# Side-chain swaps in a nanobody against a bacterial GIY-YIG protein

Target, a bacterial GIY-YIG domain-containing protein: MDLWHVYILKCCDGTLYTGIAKDVVARVKKHNSGQGAKYTRGRLPVELLYTESVGPHGDALRREMEIKRMSAGKKRKLVYSG

Starting nanobody: EVQLQESGGGLVQAGGSLRLSCAASGRAFSLYDVGWFRQAPGKEREFVAEILASDGRTYYADSVKGRFTISRDNAKNTVYLQMNSLKPEDTAVYYCAALTPSEVNKTYWGQGTQVTVSS

Modelled complex:
């Protein structure tokens, strides 16, 4: 069973990026090396602010979509809830 | 570990102003992103404003833009929330919170300060 996580990054412009990964630490390094998503490549460096263990890949995708639909204020509330 | 204490709350007439302070003890506050949140009776806690440790960039909820200003004085280990043009809808307990990337998923909270805006 693979354990997927949802994570939230702070980009250099202060905006928040949401993603999923099995190994969040490795994924953050990939972002900072310029080999991540297009959004983050233009806004390096990125810093990990929040992680949440989810479980199966499908559940992590659903949680990711839920977080992406949040307003900026709700997303910040989530980050501070940790 | 950092400990946070809010102050400056009170009763004020609509249209008035208050300045809240969030004082940190135990550690240099300059390393922390700091947010203000508020919770009115029977409602969920909501984001108000944030100031980043890295470059001092600020963010505001739409409901307070143009009326509230967050600022930071690192020498005093204090973050402020200047609240102008106050409305009865701003009535809430206001909390400050701090986080830093070196402590993922660890947020420090104050105990809150009451702001009451009378019409």
């Amino acid at each position: 069973m693979d354990l997927w996580h949802v994570y939230i990054l702070k980009c250099c412009d202060g905006t928040l990026y949401t993603g999923i990964a099995k190994d969040v630490v490795a994924r953050v390094k990939k972002h900072n090396s310029g080999q991540g998503a297009k959004y983050t490549r233009g806004r390096l460096p990125v810093e990990l602010l929040y992680t949440e263990s989810v479980g199966p890949h499908g559940d992590a995708l659903r949680r990711e979509m839920e977080i992406k639909r949040m307003s900026a204020g709700k997303k910040r509330k989530l980050v501070y809830s940790g | 570990e950092v400990q946070l204490q809010e102050s400056g709350g009170g009763l004020v007439q609509a249209g008035g102003s208050l300045r809240l302070s969030c004082a940190a003890s135990g550690r240099a506050f300059s390393l922390y992103d700091v947010g203000w949140f508020r919770q009115a009776p029977g409602k969920e806690r909501e984001f108000v404003a944030e100031i980043l440790a890295s470059d001092g960039r600020t963010y505001y909820a739409d409901s307070v833009k143009g009326r509230f200003t967050i600022s930071r004085d690192n020498a005093k280990n204090t973050v402020y929330l200047q609240m102008n043009s106050l409305k009865p809808e701003d009535t809430a307990v206001y909390y400050c919170a701090a986080l830093t990337p070196s402590e993922v998923n660890k947020t420090y909270w104050g105990q809150g300060t009451q702001v009451t805006v009378s019409s």

The site spanned a target helix carrying Arg76, Lys77 and Tyr80, strand residues Lys10 and Glu47 to Thr51, and nearby loops. Numbering is sequential along each chain and follows no antibody scheme. Residues belong to the nanobody unless marked as the target's.

All structures and outcomes were computed, and none was confirmed by experiment. Each candidate was built on and compared with the incumbent, the best design so far.

## 1. Arg57Glu + Leu99Thr

Arg57 in CDR2 hydrogen-bonded to the backbone of target Cys12 and Asp13, while Leu99 in CDR3 rested on target Val79 and Tyr80. The predicted effect was strongly negative. Glu57 lost those bonds, and Thr99 kept only the tyrosine contact. An acid beside target Asp13 may have been repelled.

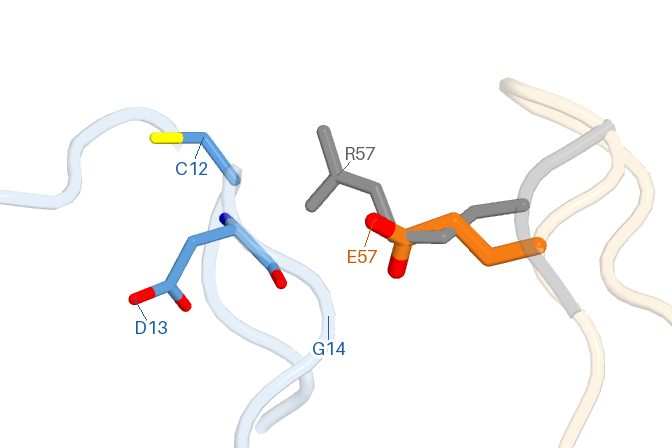
Arg57Glu beside target Cys12, Asp13 and Gly14, with the old side chain gray, the new one orange and target residues blue. The close-ups each come from a single predicted structure, whose polar contacts are dashed; the text goes by what most predictions agree on, which may be fewer bonds.

## 2. Val34Pro + Glu50Lys

Val34 in CDR1 grazed target Tyr80. Glu50 in CDR2 hydrogen-bonded to that tyrosine and formed a salt bridge with target Arg76. The pair was expected to hurt badly, and no reliable complex emerged. Lysine would face a like charge, though proline could also have distorted the backbone.

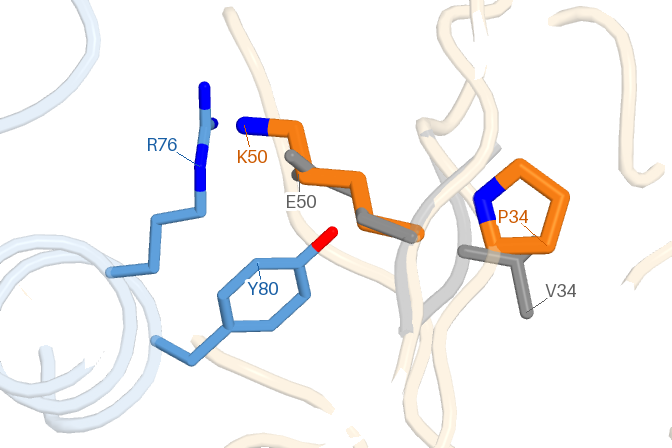
Glu50Lys and Val34Pro laid onto the incumbent's pose, with target Arg76 and Tyr80.

## 3. Glu50Val + Leu99Phe

Glu50 bridged target Arg76 and Tyr80, and Leu99 lay against the same helix. These swaps were predicted to impair binding severely, leaving the placement uncertain. Valine can supply neither a salt bridge nor a side-chain hydrogen bond, and phenylalanine may have added crowding.

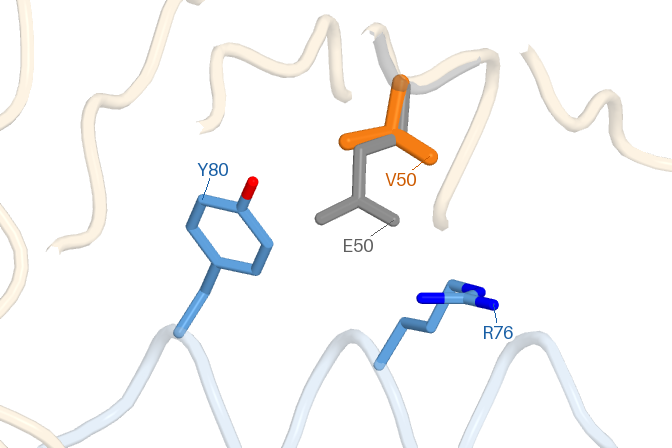
Glu50Val laid onto the incumbent's pose, with target Arg76 and Tyr80.

## 4. Glu50Lys + Asp55Phe

Glu50 paired with target Arg76, whereas Asp55 in CDR2 had no lasting partner. The predicted effect was again very negative, without a dependable pose. A second loss with Lys50 suggested that the charge reversal was responsible.

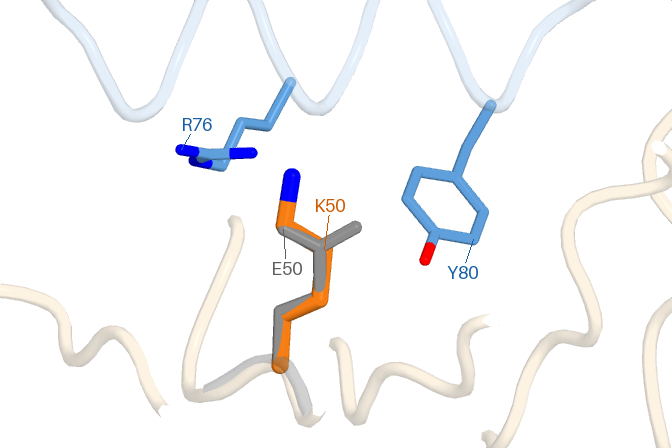
Glu50Lys near target Arg76 and Tyr80, laid onto the incumbent's pose.

## 5. Val34Phe + Lys106His

Val34 only brushed target Tyr80, as Lys106 in CDR3 did target Gly82. The candidate was expected to hurt greatly and could not be docked with confidence. Such faint original contacts did not explain the loss.

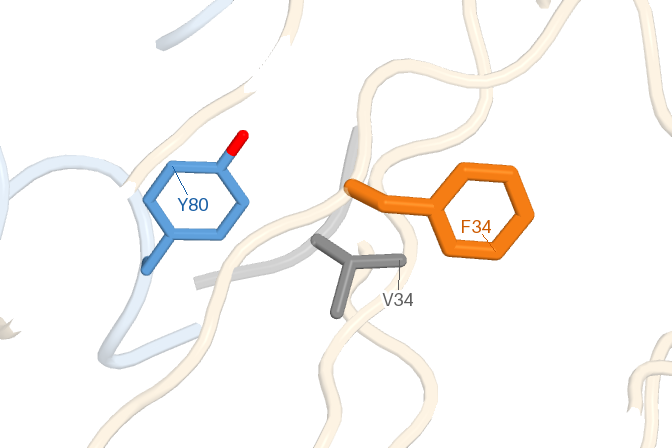
Val34Phe with target Tyr80.

## 6. Tyr59His + Leu99Met

Tyr59 in CDR2 hydrogen-bonded to the backbone of target Asp13 and touched target Gly14 and Arg76. Leu99 covered target Val79 and Tyr80. The predicted effect was neutral. His59 kept the packing without the bond, and Met99 additionally reached target Leu49. Either the bond mattered little or the extra nonpolar contact offset it.

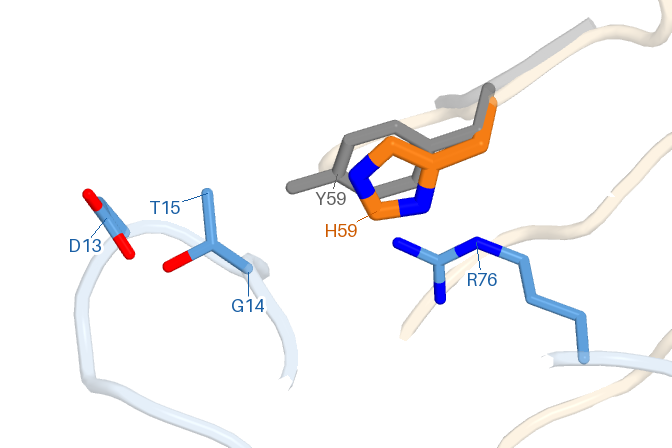
Tyr59His with target Asp13, Gly14, Thr15 and Arg76.

## 7. Leu52Gln + Asn105Gly

Leu52 in CDR2 leaned on target Lys10. Asn105 in CDR3 hydrogen-bonded to target Thr51 and touched target Tyr50 and Gly82. Predicted binding hardly moved. Both new residues made only faint contact and Val104 left target Tyr50, while Tyr59 gained a bond to the backbone of target Gly14. The Asn105 bonds appeared dispensable.

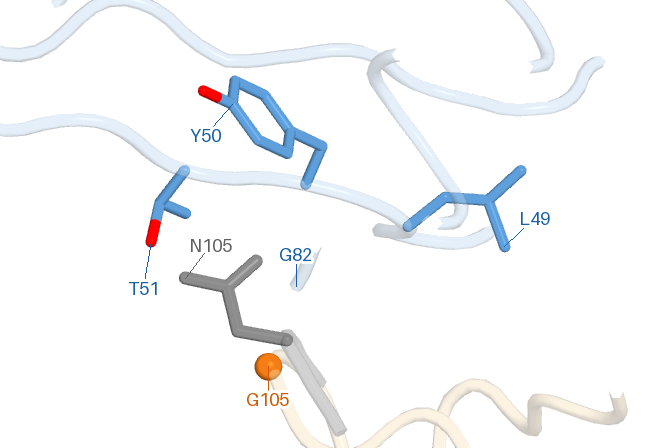
Asn105Gly with target Leu49, Tyr50, Thr51 and Gly82.

## 8. Asp55Asn + Asn105Arg

Asp55 had no steady contact, and Asn105 was bonded to target Thr51. This pair was expected to hurt. Asn55 grazed target Cys12 and Arg105 settled against target Leu49, while Leu99, Pro101 and Val104 each lost a contact. Since glycine had been tolerated at 105, arginine's bulk plausibly displaced CDR3.

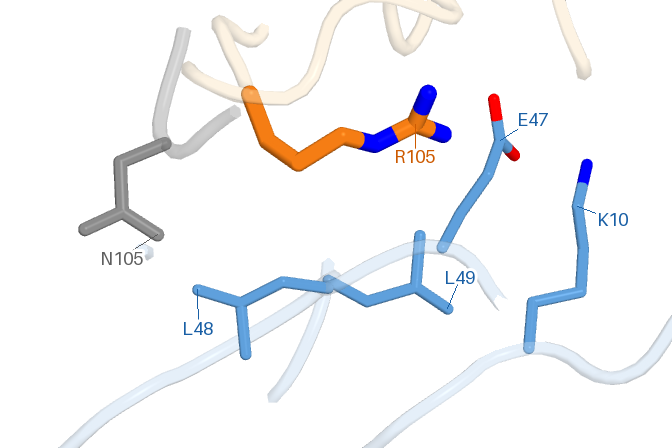
Asn105Arg with target Lys10, Glu47, Leu48 and Leu49, the old binder laid onto the new pose.

## 9. Ala97Leu + Pro101Val

In CDR3, Ala97 sat against target Tyr80 and Pro101 against target Glu47. The swaps were predicted to impair binding sharply, and no trustworthy pose remained. Leucine may have been too large beside the tyrosine, though the two effects could not be separated.

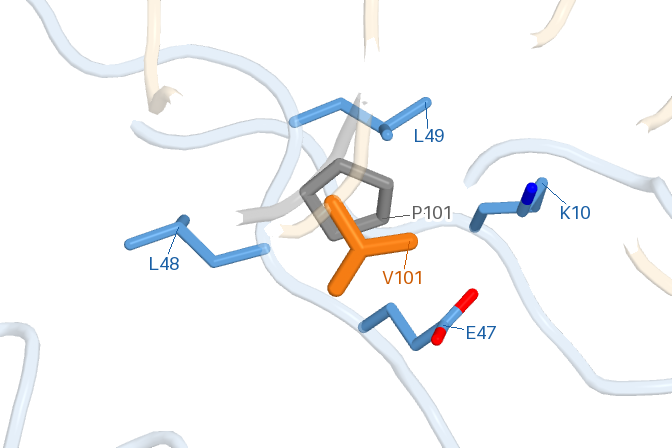
Pro101Val laid onto the incumbent's pose, with target Lys10, Glu47, Leu48 and Leu49.

## 10. Gly35Val + Tyr59Lys

Gly35 in CDR1 lay at the edge of target Tyr80, and Tyr59 touched target Asp13, Gly14 and Arg76. The predicted effect was heavily negative, with the complex left unresolved. Valine may have filled space the target tyrosine needed, or lysine may have been repelled by the arginine.

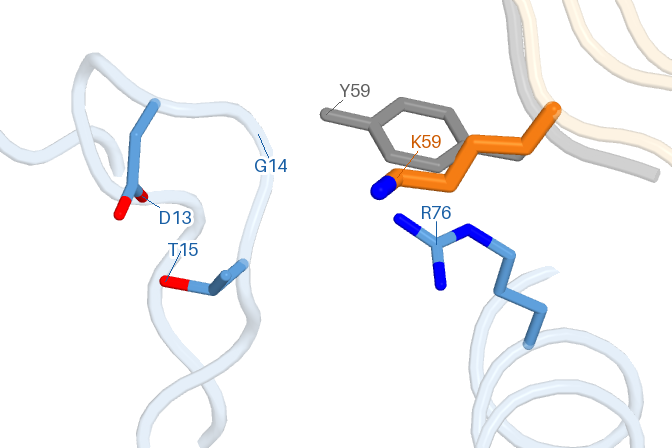
Tyr59Lys with target Asp13, Gly14, Thr15 and Arg76.

## 11. Ala97Glu + Thr107Lys

Ala97 and Thr107 in CDR3 both touched target Tyr80, the threonine also bonding to its backbone. The candidate was expected to hurt. The nanobody adopted a different pose in which neither new residue held a contact. Long, charged side chains probably fitted poorly around the ring.

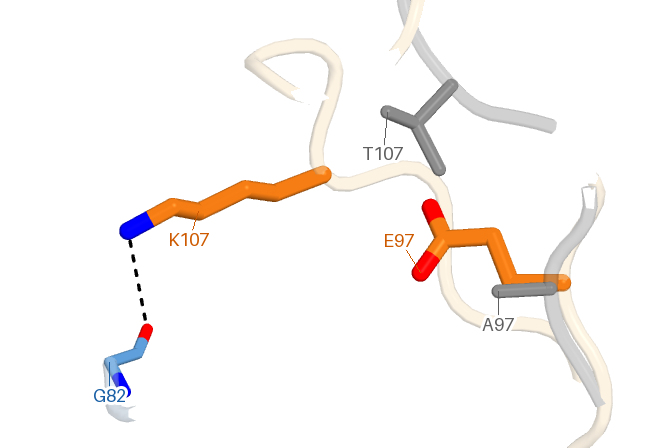
Thr107Lys and Ala97Glu with target Gly82, the old binder laid onto the new pose.

## 12. Glu50Trp + Ala98Ser

Glu50 engaged target Arg76 and Tyr80, which Ala98 in CDR3 only skimmed. A large predicted loss followed, with no credible docking. Every replacement of Glu50 had now ended this way, suggesting that its carboxylate anchored the interface, although it was never swapped alone.

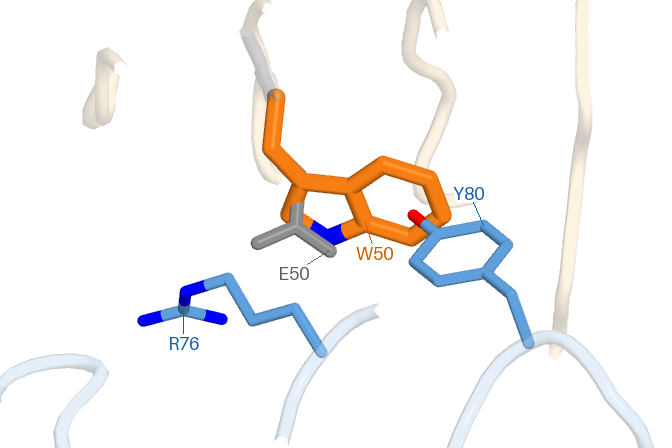
Glu50Trp laid onto the incumbent's pose, with target Arg76 and Tyr80.

## 13. Val34Phe + Leu99Ala

Val34 was marginal to target Tyr80, while Leu99 contacted both it and target Val79. The pair was predicted to impair binding. Phe34 stayed marginal, Ala99 lost target Val79, and Asn105 lost a bond to target Thr51. New contacts from Glu50 to target Lys10 and Pro101 to target Leu49 did not compensate. Alanine may have been too small, but Phe34 was equally suspect.

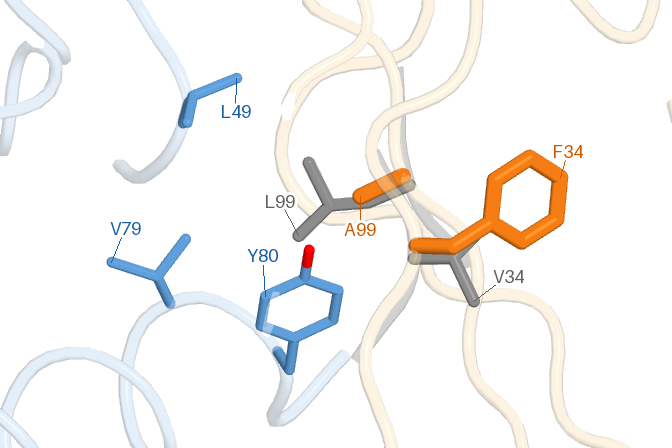
Leu99Ala and Val34Phe with target Leu49, Val79 and Tyr80.

## 14. Leu99Ile + Asn105Gly

Leu99 lay on target Val79 and Tyr80, and Asn105 bonded to target Thr51. The swaps were expected to make little difference. Ile99 retained only target Tyr80, Gly105 gave up the bonds, and Tyr59 again bonded to target Gly14. Neither lost interaction seemed essential.

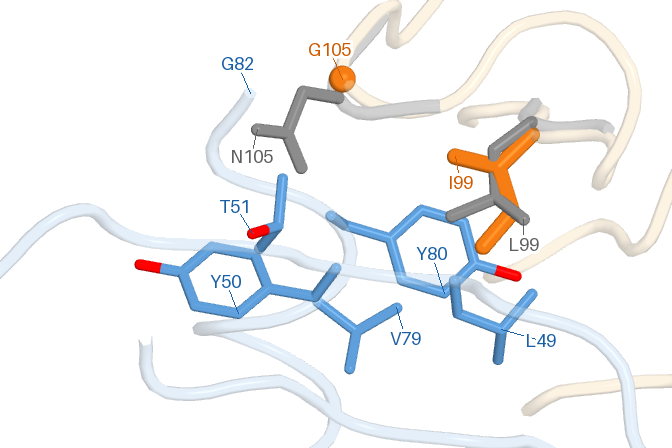
Asn105Gly and Leu99Ile with target Leu49, Tyr50, Thr51, Val79, Tyr80 and Gly82.

## 15. Ser54Arg + Leu99Val

Ser54 in CDR2 had no stable partner, and Leu99 touched target Val79 and Tyr80. The predicted effect was positive, making this the incumbent. Arg54 formed a salt bridge with target Glu47 and lay against target Pro45. Val99 contacted target Leu49 and Tyr80, Pro101 and the Asn105 backbone also engaged target Leu49, and Glu50 gained a salt bridge to target Lys10. The added charge pairing and a closer CDR3 fit could both have contributed.

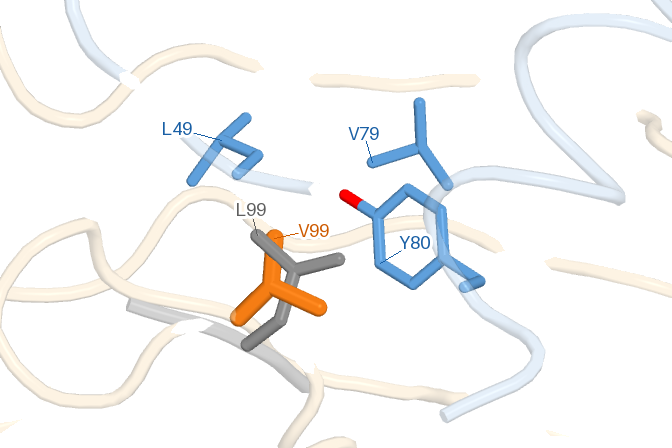
Leu99Val with target Leu49, Val79 and Tyr80.

## 16. Val34Met + Thr100Glu

Val34 grazed target Tyr80, and Thr100 in CDR3 grazed target Leu49. The pair was expected to hurt substantially and yielded no convincing pose. Position 34 typically points into a nanobody's core, so replacing it may have disturbed the fold. An acid near the target leucine was another possible cost.

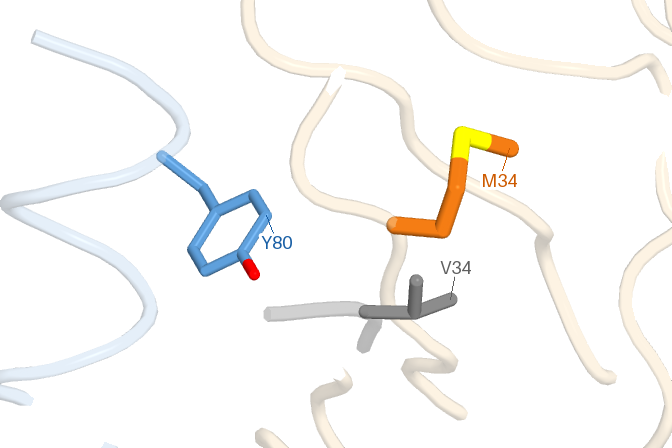
Val34Met with target Tyr80.

## 17. Arg57Lys + Pro101Ala

Arg57 now simply rested on target Asp13, and Pro101 on target Glu47 and Leu49. The predicted effect was negligible, so the incumbent stayed. Lys57 made weaker contact, and both Ala101 and Val99 lost target Leu49. Keeping a positive charge near the aspartate may explain why lysine fared better than glutamate had.

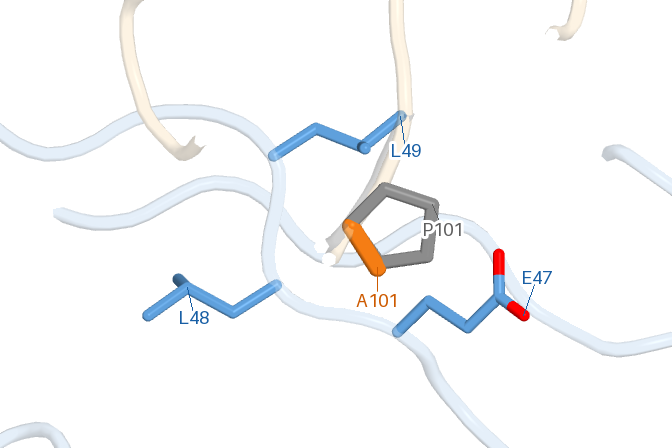
Pro101Ala with target Glu47, Leu48 and Leu49.

## 18. Asp55Asn + Ser102Arg

Asp55 now brushed target Cys12, while Ser102 in CDR3 had no consistent contact. The candidate was predicted to improve binding and became the incumbent. Asn55 hydrogen-bonded to the backbone of target Cys12, and Arg102 found no partner. An amide can donate a bond that a carboxylate cannot, a plausible source of the gain. This also pointed toward Arg105 as the problem in candidate 8.

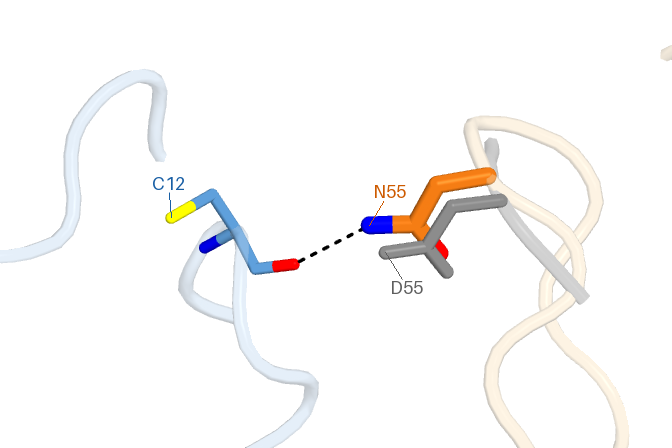
Asp55Asn with target Cys12.

## 19. Tyr59Pro + Thr107Ser

Tyr59 bonded to target Asp13 and touched target Gly14 and Arg76. Thr107 now bonded to the backbones of target Tyr80 and Gly82. These swaps were expected to help and were kept. Pro59 retained only target Arg76, and Ser107 preserved both bonds. Leu52 reached target Gly14, and Trp109 gained a bond to the backbone of target Tyr80. Smaller side chains may have let the surfaces settle closer.

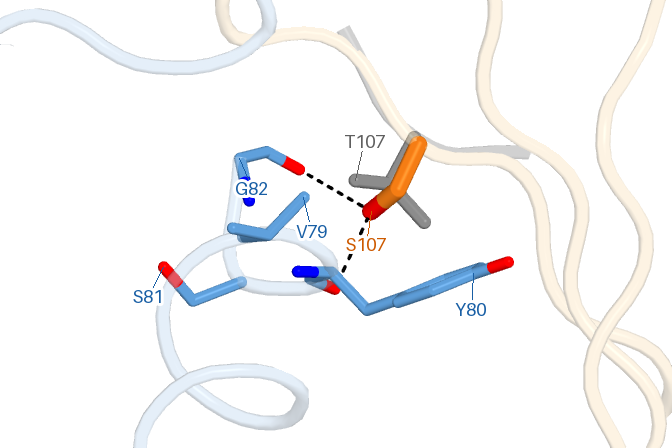
Thr107Ser with target Val79, Tyr80, Ser81 and Gly82.

## The final design

Candidate 19 was the best overall, carrying Ser54Arg, Asp55Asn, Tyr59Pro, Leu99Val, Ser102Arg and Thr107Ser. Its interface was modelled confidently, and its predicted binding far exceeded the start's.

Final sequence: EVQLQESGGGLVQAGGSLRLSCAASGRAFSLYDVGWFRQAPGKEREFVAEILARNGRTPYADSVKGRFTISRDNAKNTVYLQMNSLKPEDTAVYYCAAVTPREVNKSYWGQGTQVTVSS

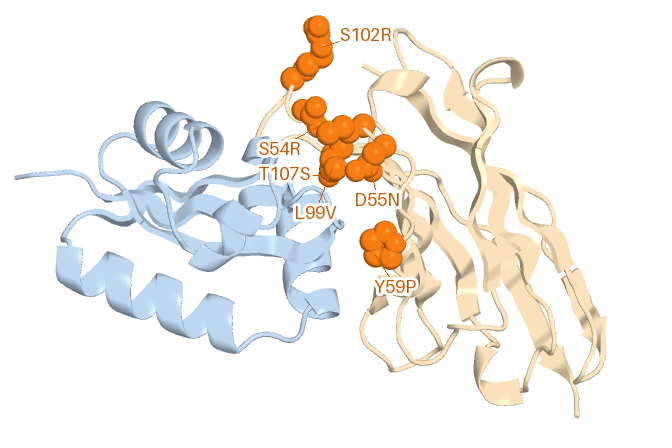
The final complex, with the target pale blue, the binder pale orange and side chains that differ from the start as orange spheres.

## What the predictions favored

Because swaps came in pairs, preferences at single positions remain inferences. The predictions favored a close pocket around target Tyr80, with small Gly35 and Ala97, aromatic Phe37 and Trp109, a medium nonpolar residue at 99 and a small hydroxyl at 107.

They also favored complementary charges: above all Glu50 against target Arg76 and Lys10, with Asp33 at target Lys10, Glu44 at target Lys77 and Arg54 at target Glu47. The target's Cys12–Asp13 loop suited a hydrogen-bond donor at 55 and a positive residue at 57. Position 59 needed no aromatic ring, and 105 tolerated glycine.

The changes to avoid were replacing Glu50 or Val34, adding bulk at 35, 97 or 105, and placing an acid at 57 or long, charged side chains around target Tyr80.